The target is a polymerase nucleotidyl transferase domain-containing protein from the Parcubacteria group.

Target sequence: MIKYTKKFPKHVALSLKEREGLNYFAARLKGDLDNSLIEVKLYGSRARGDARPNSDIDVLVVLKKDSERKKMAVYDRSVETLRKYGVLLSEHIMNEKQYLYEKKLPSLFLQFVEREGISLL

Starting binder sequence: MSEREEREEEERERILIRIRKLAEYAIELLDIYEKADDEEKRREVRKKLYEVRNLIKFLRRQTDKGNISPEVEEALETLEEAIEEIDEILQ

In silico complex, binder last:
């Protein structure tokens, strides 16, 4: 994955194959969705570095519009990542309008994602 | 709908999606194993079946930490039926 090889900060709680799987996922999404893909961000305990063994791998995917076709593209790449790397992602899909609106609210979820998350784009 | 109810619904949907992904992959692997006529291929699939079995068990453990809706519990129980079939193959 030369095109989308993300170097993760040292504190990130990810194995080598998990890092490779996340980079693969982001690269395939960018190829499929191009300008419709606004953000791919690792968050949660894996991004914080305090993950317990086998904690979920939480990924926020922000789409310009989250049409059924585009959501299916995200799910297809997620299944492909599972098949290829044995990495099970917990993807959360938002459209850009929802994302921008929720950032303006006192939302604990997005406060943590913005503070602690690591962009894969 | 309250903000709390929306988040609980979103979390439930994410769990169900992960269950579906694991179920689809497990079913695919079991079919490949059944049709394999090459020992190297069977070894390769057994390794993947072992990994999927562990992912199913981990998903159960993570899901049990929260409040499980009846829908999620039923889906997890159905997914876990695959573990018995996988164990027959793995010994």
């Amino acid at each position: 994955m030369i095109k989308y090889t993300k170097k993760f900060p040292k504190h990130v709680a990810l194995s080598l194959k998990e890092r490779e799987g996340l980079n693969y996922f982001a690269a395939r999404l960018k190829g499929d969705l191009d300008n419709s893909l606004i953000e791919v961000k690792l968050y949660g305990s894996r991004a914080r570095g305090d993950a317990r063994p086998n904690s979920d791998i939480d990924v926020l995917v922000v789409l310009k519009k989250d049409s059924e076709r585009k959501k299916m593209a995200v799910y297809d790449r997620s299944v492909e990542t599972l098949r290829k790397y044995g990495v099970l992602l917990s993807e959360h899909i938002m459209n850009e309008k929802q994302y921008l609106y929720e950032k303006k609210l006192p939302s604990l979820f997005l406060q943590f994602v913005e503070r602690e998350g690591i962009s894969l784009l | 709908m309250s903000e709390r109810e929306e988040r609980e619904e979103e979390e439930r949907e994410r769990i169900l999606i992960r269950i579906r992904k694991l179920a689809e992959y497990a079913i695919e692997l079991l079919d490949i194993y059944e049709k394999a006529d090459d020992e190297e291929k069977r070894r390769e699939v057994r390794k993947k079946l072992y990994e999927v079995r562990n992912l199913i068990k981990f998903l159960r453990r993570q899901t049990d930490k929260g409040n499980i809706s009846p829908e999620v519990e039923e889906a997890l129980e159905t997914l876990e039926e695959a573990i018995e079939e996988i164990d027959e193959i793995l010994q």

All structures here are predictions, and every effect on binding is inferred from those models rather than measured.

The first variant combines E10D, L22Y and E51Y, and predicted binding is greatly reduced. In the parent, the binder's first helix rests E10 on target H92 and L22 on target L82 and L88, while E51 in the second helix only grazes target K17 and G86. The variant cannot be placed reliably on the target. Tyrosine may crowd the leucine patch, but no single mutation can be blamed.

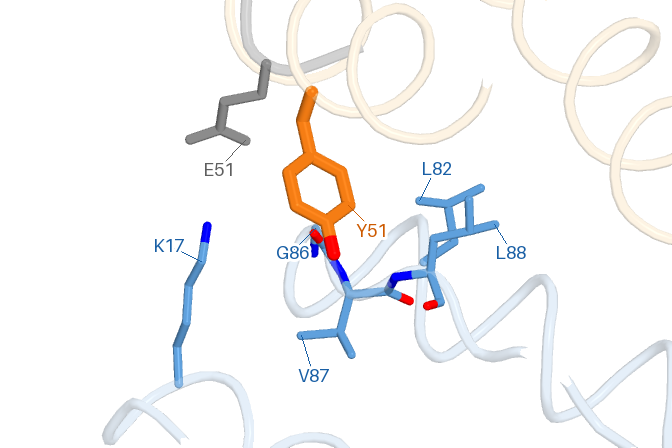
E51Y overlaid on the parent's pose, with the old side chain gray, the new one orange, and target residues including K17, G86 and L88 blue. Here and below, any dashes link polar atoms that lie close in one sampled model; the description keeps to bonds found in a majority of the models.

L79A, in the binder's third helix, is computed to be unfavorable. Neither leucine nor alanine makes lasting contact with the target. Binder E11 now lies near the like-charged target D56, but the contacts offer no firm explanation; the smaller side chain may support the helical bundle less well.

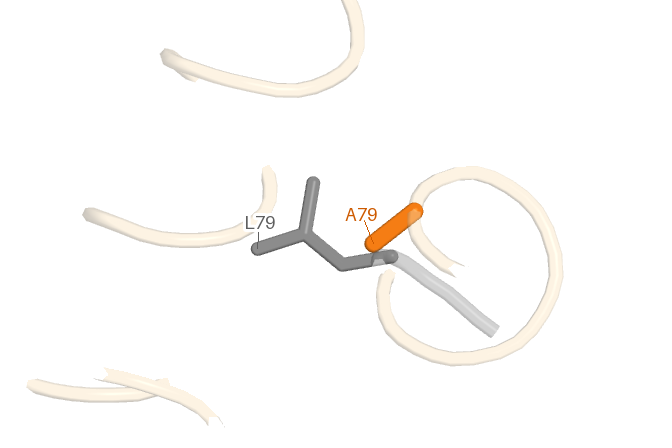
L79A, with no target residue near enough to draw.

With E10D, R18I and L22A, the modelled interaction gets much weaker, and no dependable complex emerges. Binder R18 normally forms a salt bridge with target D56 and lies against target L88 and S90. Isoleucine cannot supply that charge, alanine offers the target's leucines little surface, and aspartate has less reach toward target H92. Any of these could contribute.

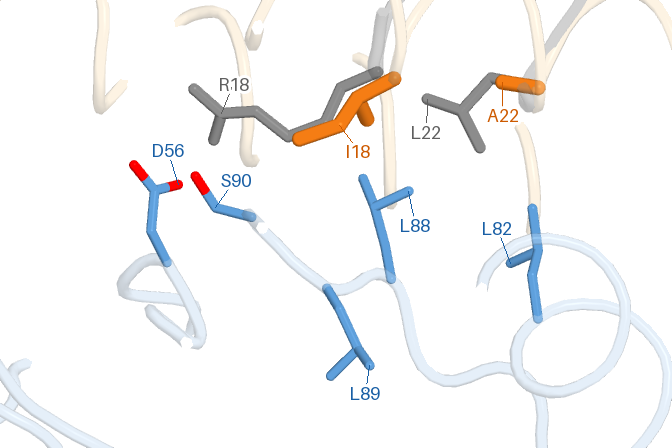
R18I and L22A on the parent's pose, near target D56, L82, L88 and S90.

The combination of K21M, Y25Q and F58H is predicted to be severely damaging. In the parent, binder K21 packs against target S78 and V79, hydrogen-bonds to S78 and the L89 backbone, and forms a salt bridge with E91. Methionine has a similar shape but lacks the amino group behind those polar bonds. The variant, whose position is uncertain, also replaces the rings that binder Y25 lays on target L82 and R83 and binder F58 on target N54.

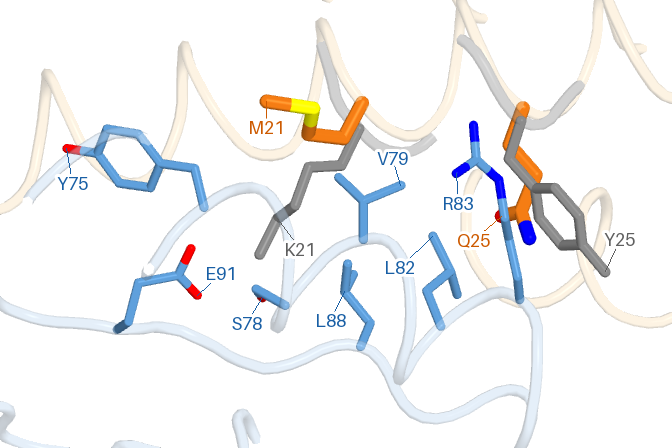
K21M and Y25Q on the parent's pose, beside target S78, V79, L82, R83 and E91.

Y25F leaves predicted binding essentially unchanged. Phenylalanine covers target L82 and R83 just as tyrosine does, suggesting that the hydroxyl adds little. With no gain, the parent keeps its tyrosine.

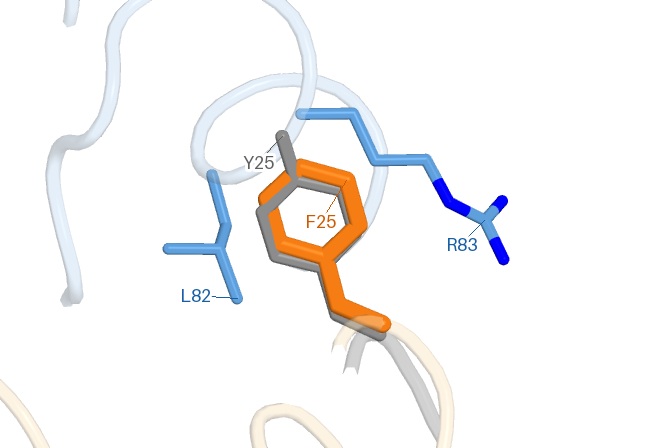
Y25F next to target L82 and R83.

Y25M is expected to give a far weaker binder, and the model finds no convincing arrangement for the pair. Since phenylalanine serves here and methionine does not, hydrophobicity alone seems insufficient. A flat, rigid ring probably suits the surface formed by target L82 and the long side chain of R83.

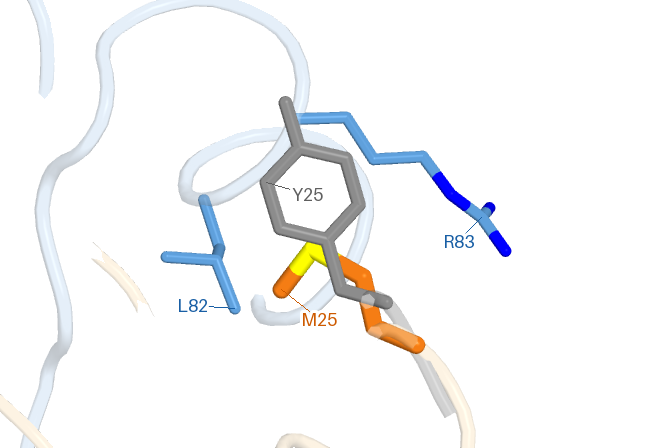
Y25M on the parent's pose, next to target L82 and R83.

Together, I17W, R18N and F58H are computed to be highly unfavorable, leaving the binding mode unresolved. Tryptophan adds considerable bulk where binder I17 meets target Y75, and histidine alters the contact with target N54. Neutral, short asparagine cannot reproduce the salt bridge from binder R18 to target D56. Both variants lacking R18 fare badly, though each carries other mutations.

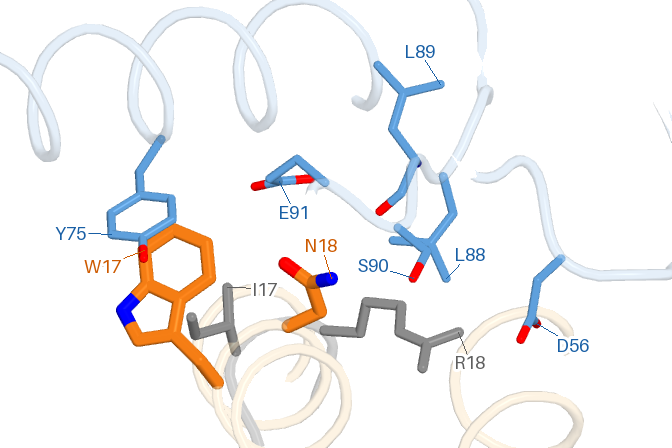
R18N and I17W on the parent's pose, with target D56, Y75 and L88.

Predicted binding also falls sharply with R14K, L55I and Q62E, for which no trustworthy complex is obtained. In the parent, binder R14 packs against and hydrogen-bonds to target H92, L55 touches target L88, and Q62 skims target N54 to D56. Lysine lacks arginine's flat guanidinium group, isoleucine branches closer to the backbone, and glutamate might be repelled by target D56. These effects cannot be separated.

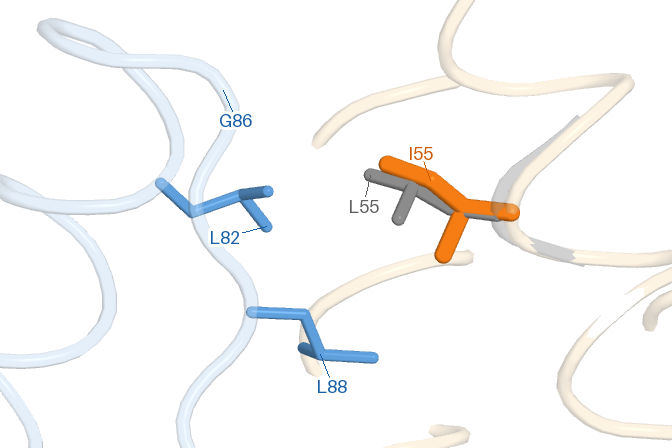
L55I on the parent's pose, facing target L82, G86 and L88.

E6R, I32E and L55F together make the modelled interaction stronger, and this variant becomes the parent. Binder positions 6 and 32 have no persistent target contact before or after. F55 keeps the leucine's contact with target L88 and extends to G86, where the absence of a side chain plausibly leaves room for a ring. This is the most visible explanation, although the other mutations could act through charge or helix stability.

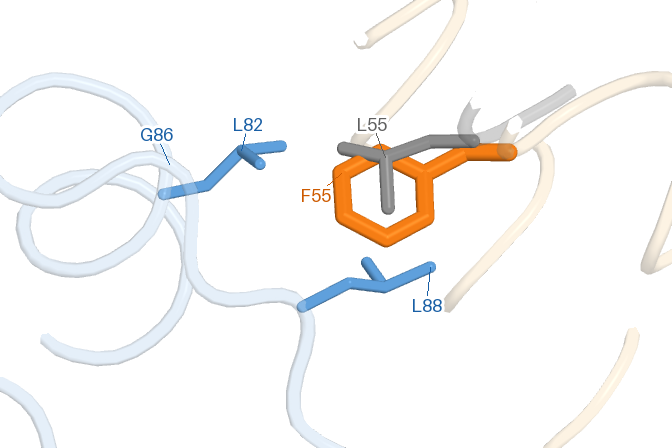
L55F facing target L82, G86 and L88.

A variant with R14S, L22M and E24F is expected to be a much weaker binder. In the new parent, binder R14 lies along target E91 and H92, hydrogen-bonding to the latter; L22 touches target L88, and E24 sits at the fringe of target V79 and R83. Serine is probably too short to replace arginine, and phenylalanine removes a negative charge near target R83, but the modelled placement is too uncertain to show what matters.

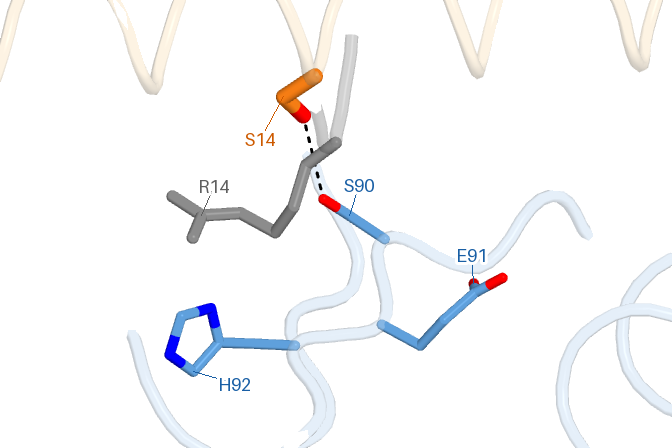
R14S beside target S90, E91 and H92.

K21F alone is predicted to be very damaging, with no well-defined complex. A phenyl ring cannot make the binder lysine's hydrogen bonds to target S78 and the L89 backbone, or its salt bridge to target E91. It may also be too wide for the site.

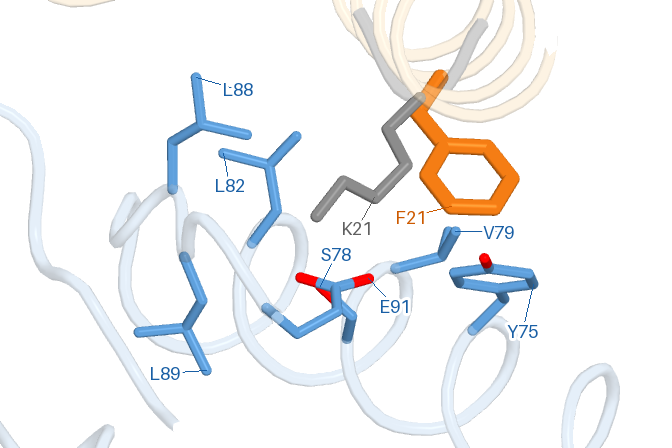
K21F among target Y75, S78, V79, L89 and E91.

With K21W, predicted binding is likewise far lower and the binder's position is unclear. Tryptophan can donate a hydrogen bond, but it is bulky and uncharged. Taken with phenylalanine, and with the earlier methionine combination, it suggests that this site needs a slender side chain ending in a positive charge.

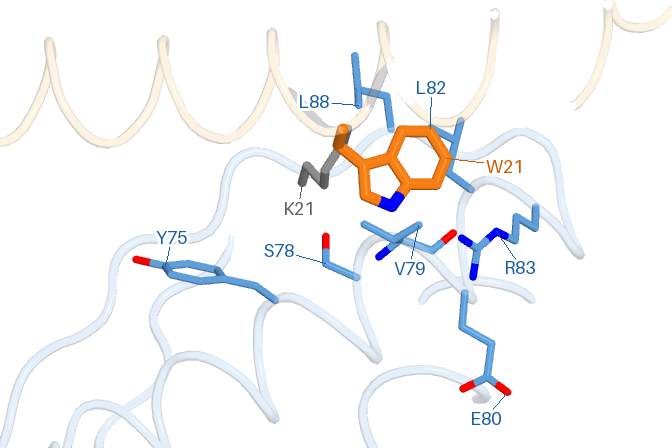
K21W on the parent's pose, near target Y75, S78, V79 and L82.

I17M is predicted to be advantageous and is carried forward. Methionine packs against target Y75 as isoleucine does, but its neighbors now join in: binder R20 and K21 also touch Y75, and E24 hydrogen-bonds to it. The flexible, unbranched side chain may let the tyrosine settle more closely against the helix. The gain comes despite the loss of the hydrogen bond between binder R14 and target H92.

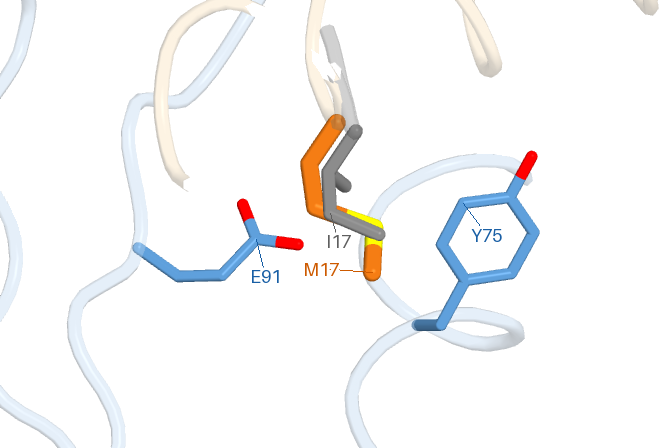
I17M with target Y75 and E91.

The modelled interaction gets weaker with E3Y, R14I and E28D. Binder Y3 retains the hydrogen bond to target S107, and D28 the salt bridge to target R83. I14 still touches target H92 but exchanges E91 for S90, while binder R18 loses its packing on target L88. That reduced packing may outweigh a new hydrogen bond from binder E10 to target Q98 and the easing of the like-charge approach between binder E11 and target D56. The parent is retained.

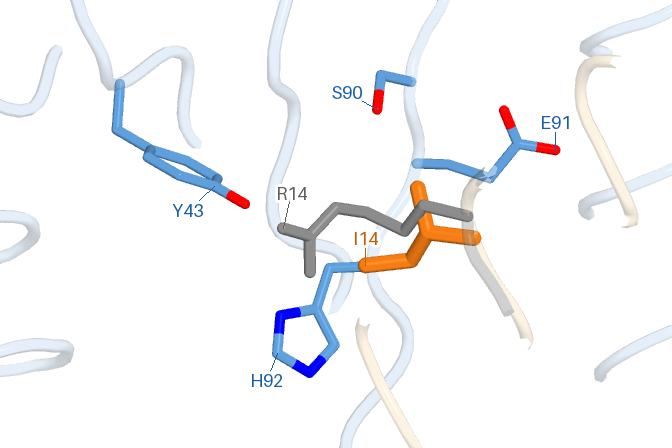
R14I near target Y43, S90, E91 and H92.

F58A is predicted to be tolerated, with no real gain, and is not adopted. Alanine still touches target N54, so the binder's ring appears dispensable at this polar loop. Binder E11 again loses its proximity to target D56, without evident benefit.

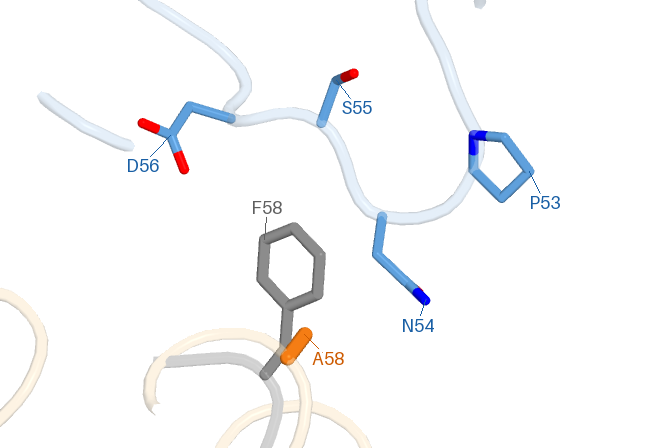
F58A beside the target loop from P53 to D56.

With I15V, A23I and G66M, predicted binding is improved, and the variant replaces the parent. None of these binder positions, two in the first helix and one in a loop, has sustained target contact in either design. Binder E11 no longer lies close to target D56, but the same change accompanies F58A without a gain. The contacts therefore do not explain the result, which may reflect better packing within the binder.

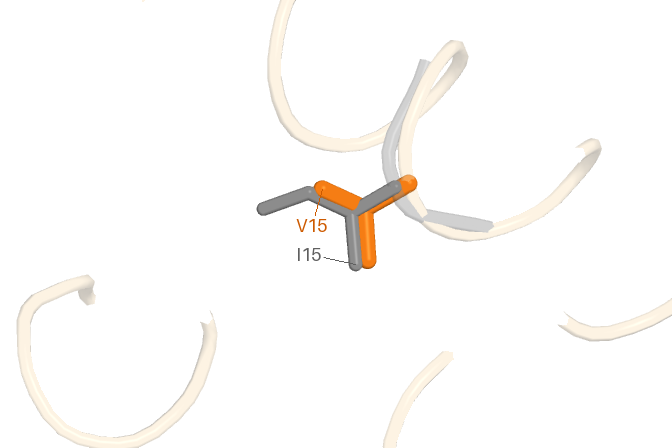
I15V, with no target residue within drawing range.

This variant is the best design overall. It carries E6R, I15V, I17M, A23I, I32E, L55F and G66M, has a confidently modelled interface, and is expected to be a much stronger binder than the starting design.

Final binder sequence: MSERERREEEERERVLMRIRKLIEYAIELLDEYEKADDEEKRREVRKKLYEVRNFIKFLRRQTDKMNISPEVEEALETLEEAIEEIDEILQ

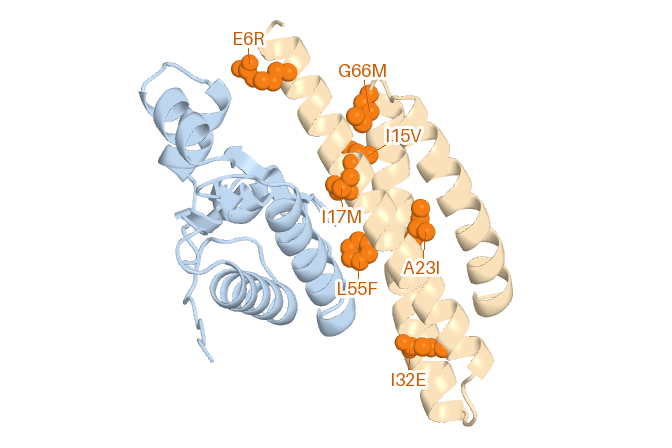
The final complex, with the target pale blue, the binder pale orange, and side chains that differ from the start as orange spheres.

The predictions favor a binder whose first helix carries most of the interface. The clearest requirements are lysine at binder position 21, reaching target S78, the L89 backbone and E91, and an aromatic ring at 25, either tyrosine or phenylalanine, over target L82 and R83. Methionine is preferred to isoleucine at 17, against target Y75. Evidence from combined mutations supports keeping binder R18 for target D56, R14 for target E91 and H92, and L22 and F55 around target L88. In the final model, complementary charges border this core: binder E24 and E28 pair with target R83, binder E51 with target K17, and binder R7 with target E102.

The models disfavor aromatic residues at binder position 21, methionine at 25 and, less certainly, neutral replacements for R14 or R18. Position 58 accepts a small side chain. Residues away from the target also deserve care, since trimming binder L79 to alanine lowers predicted binding without removing any lasting contact of its own.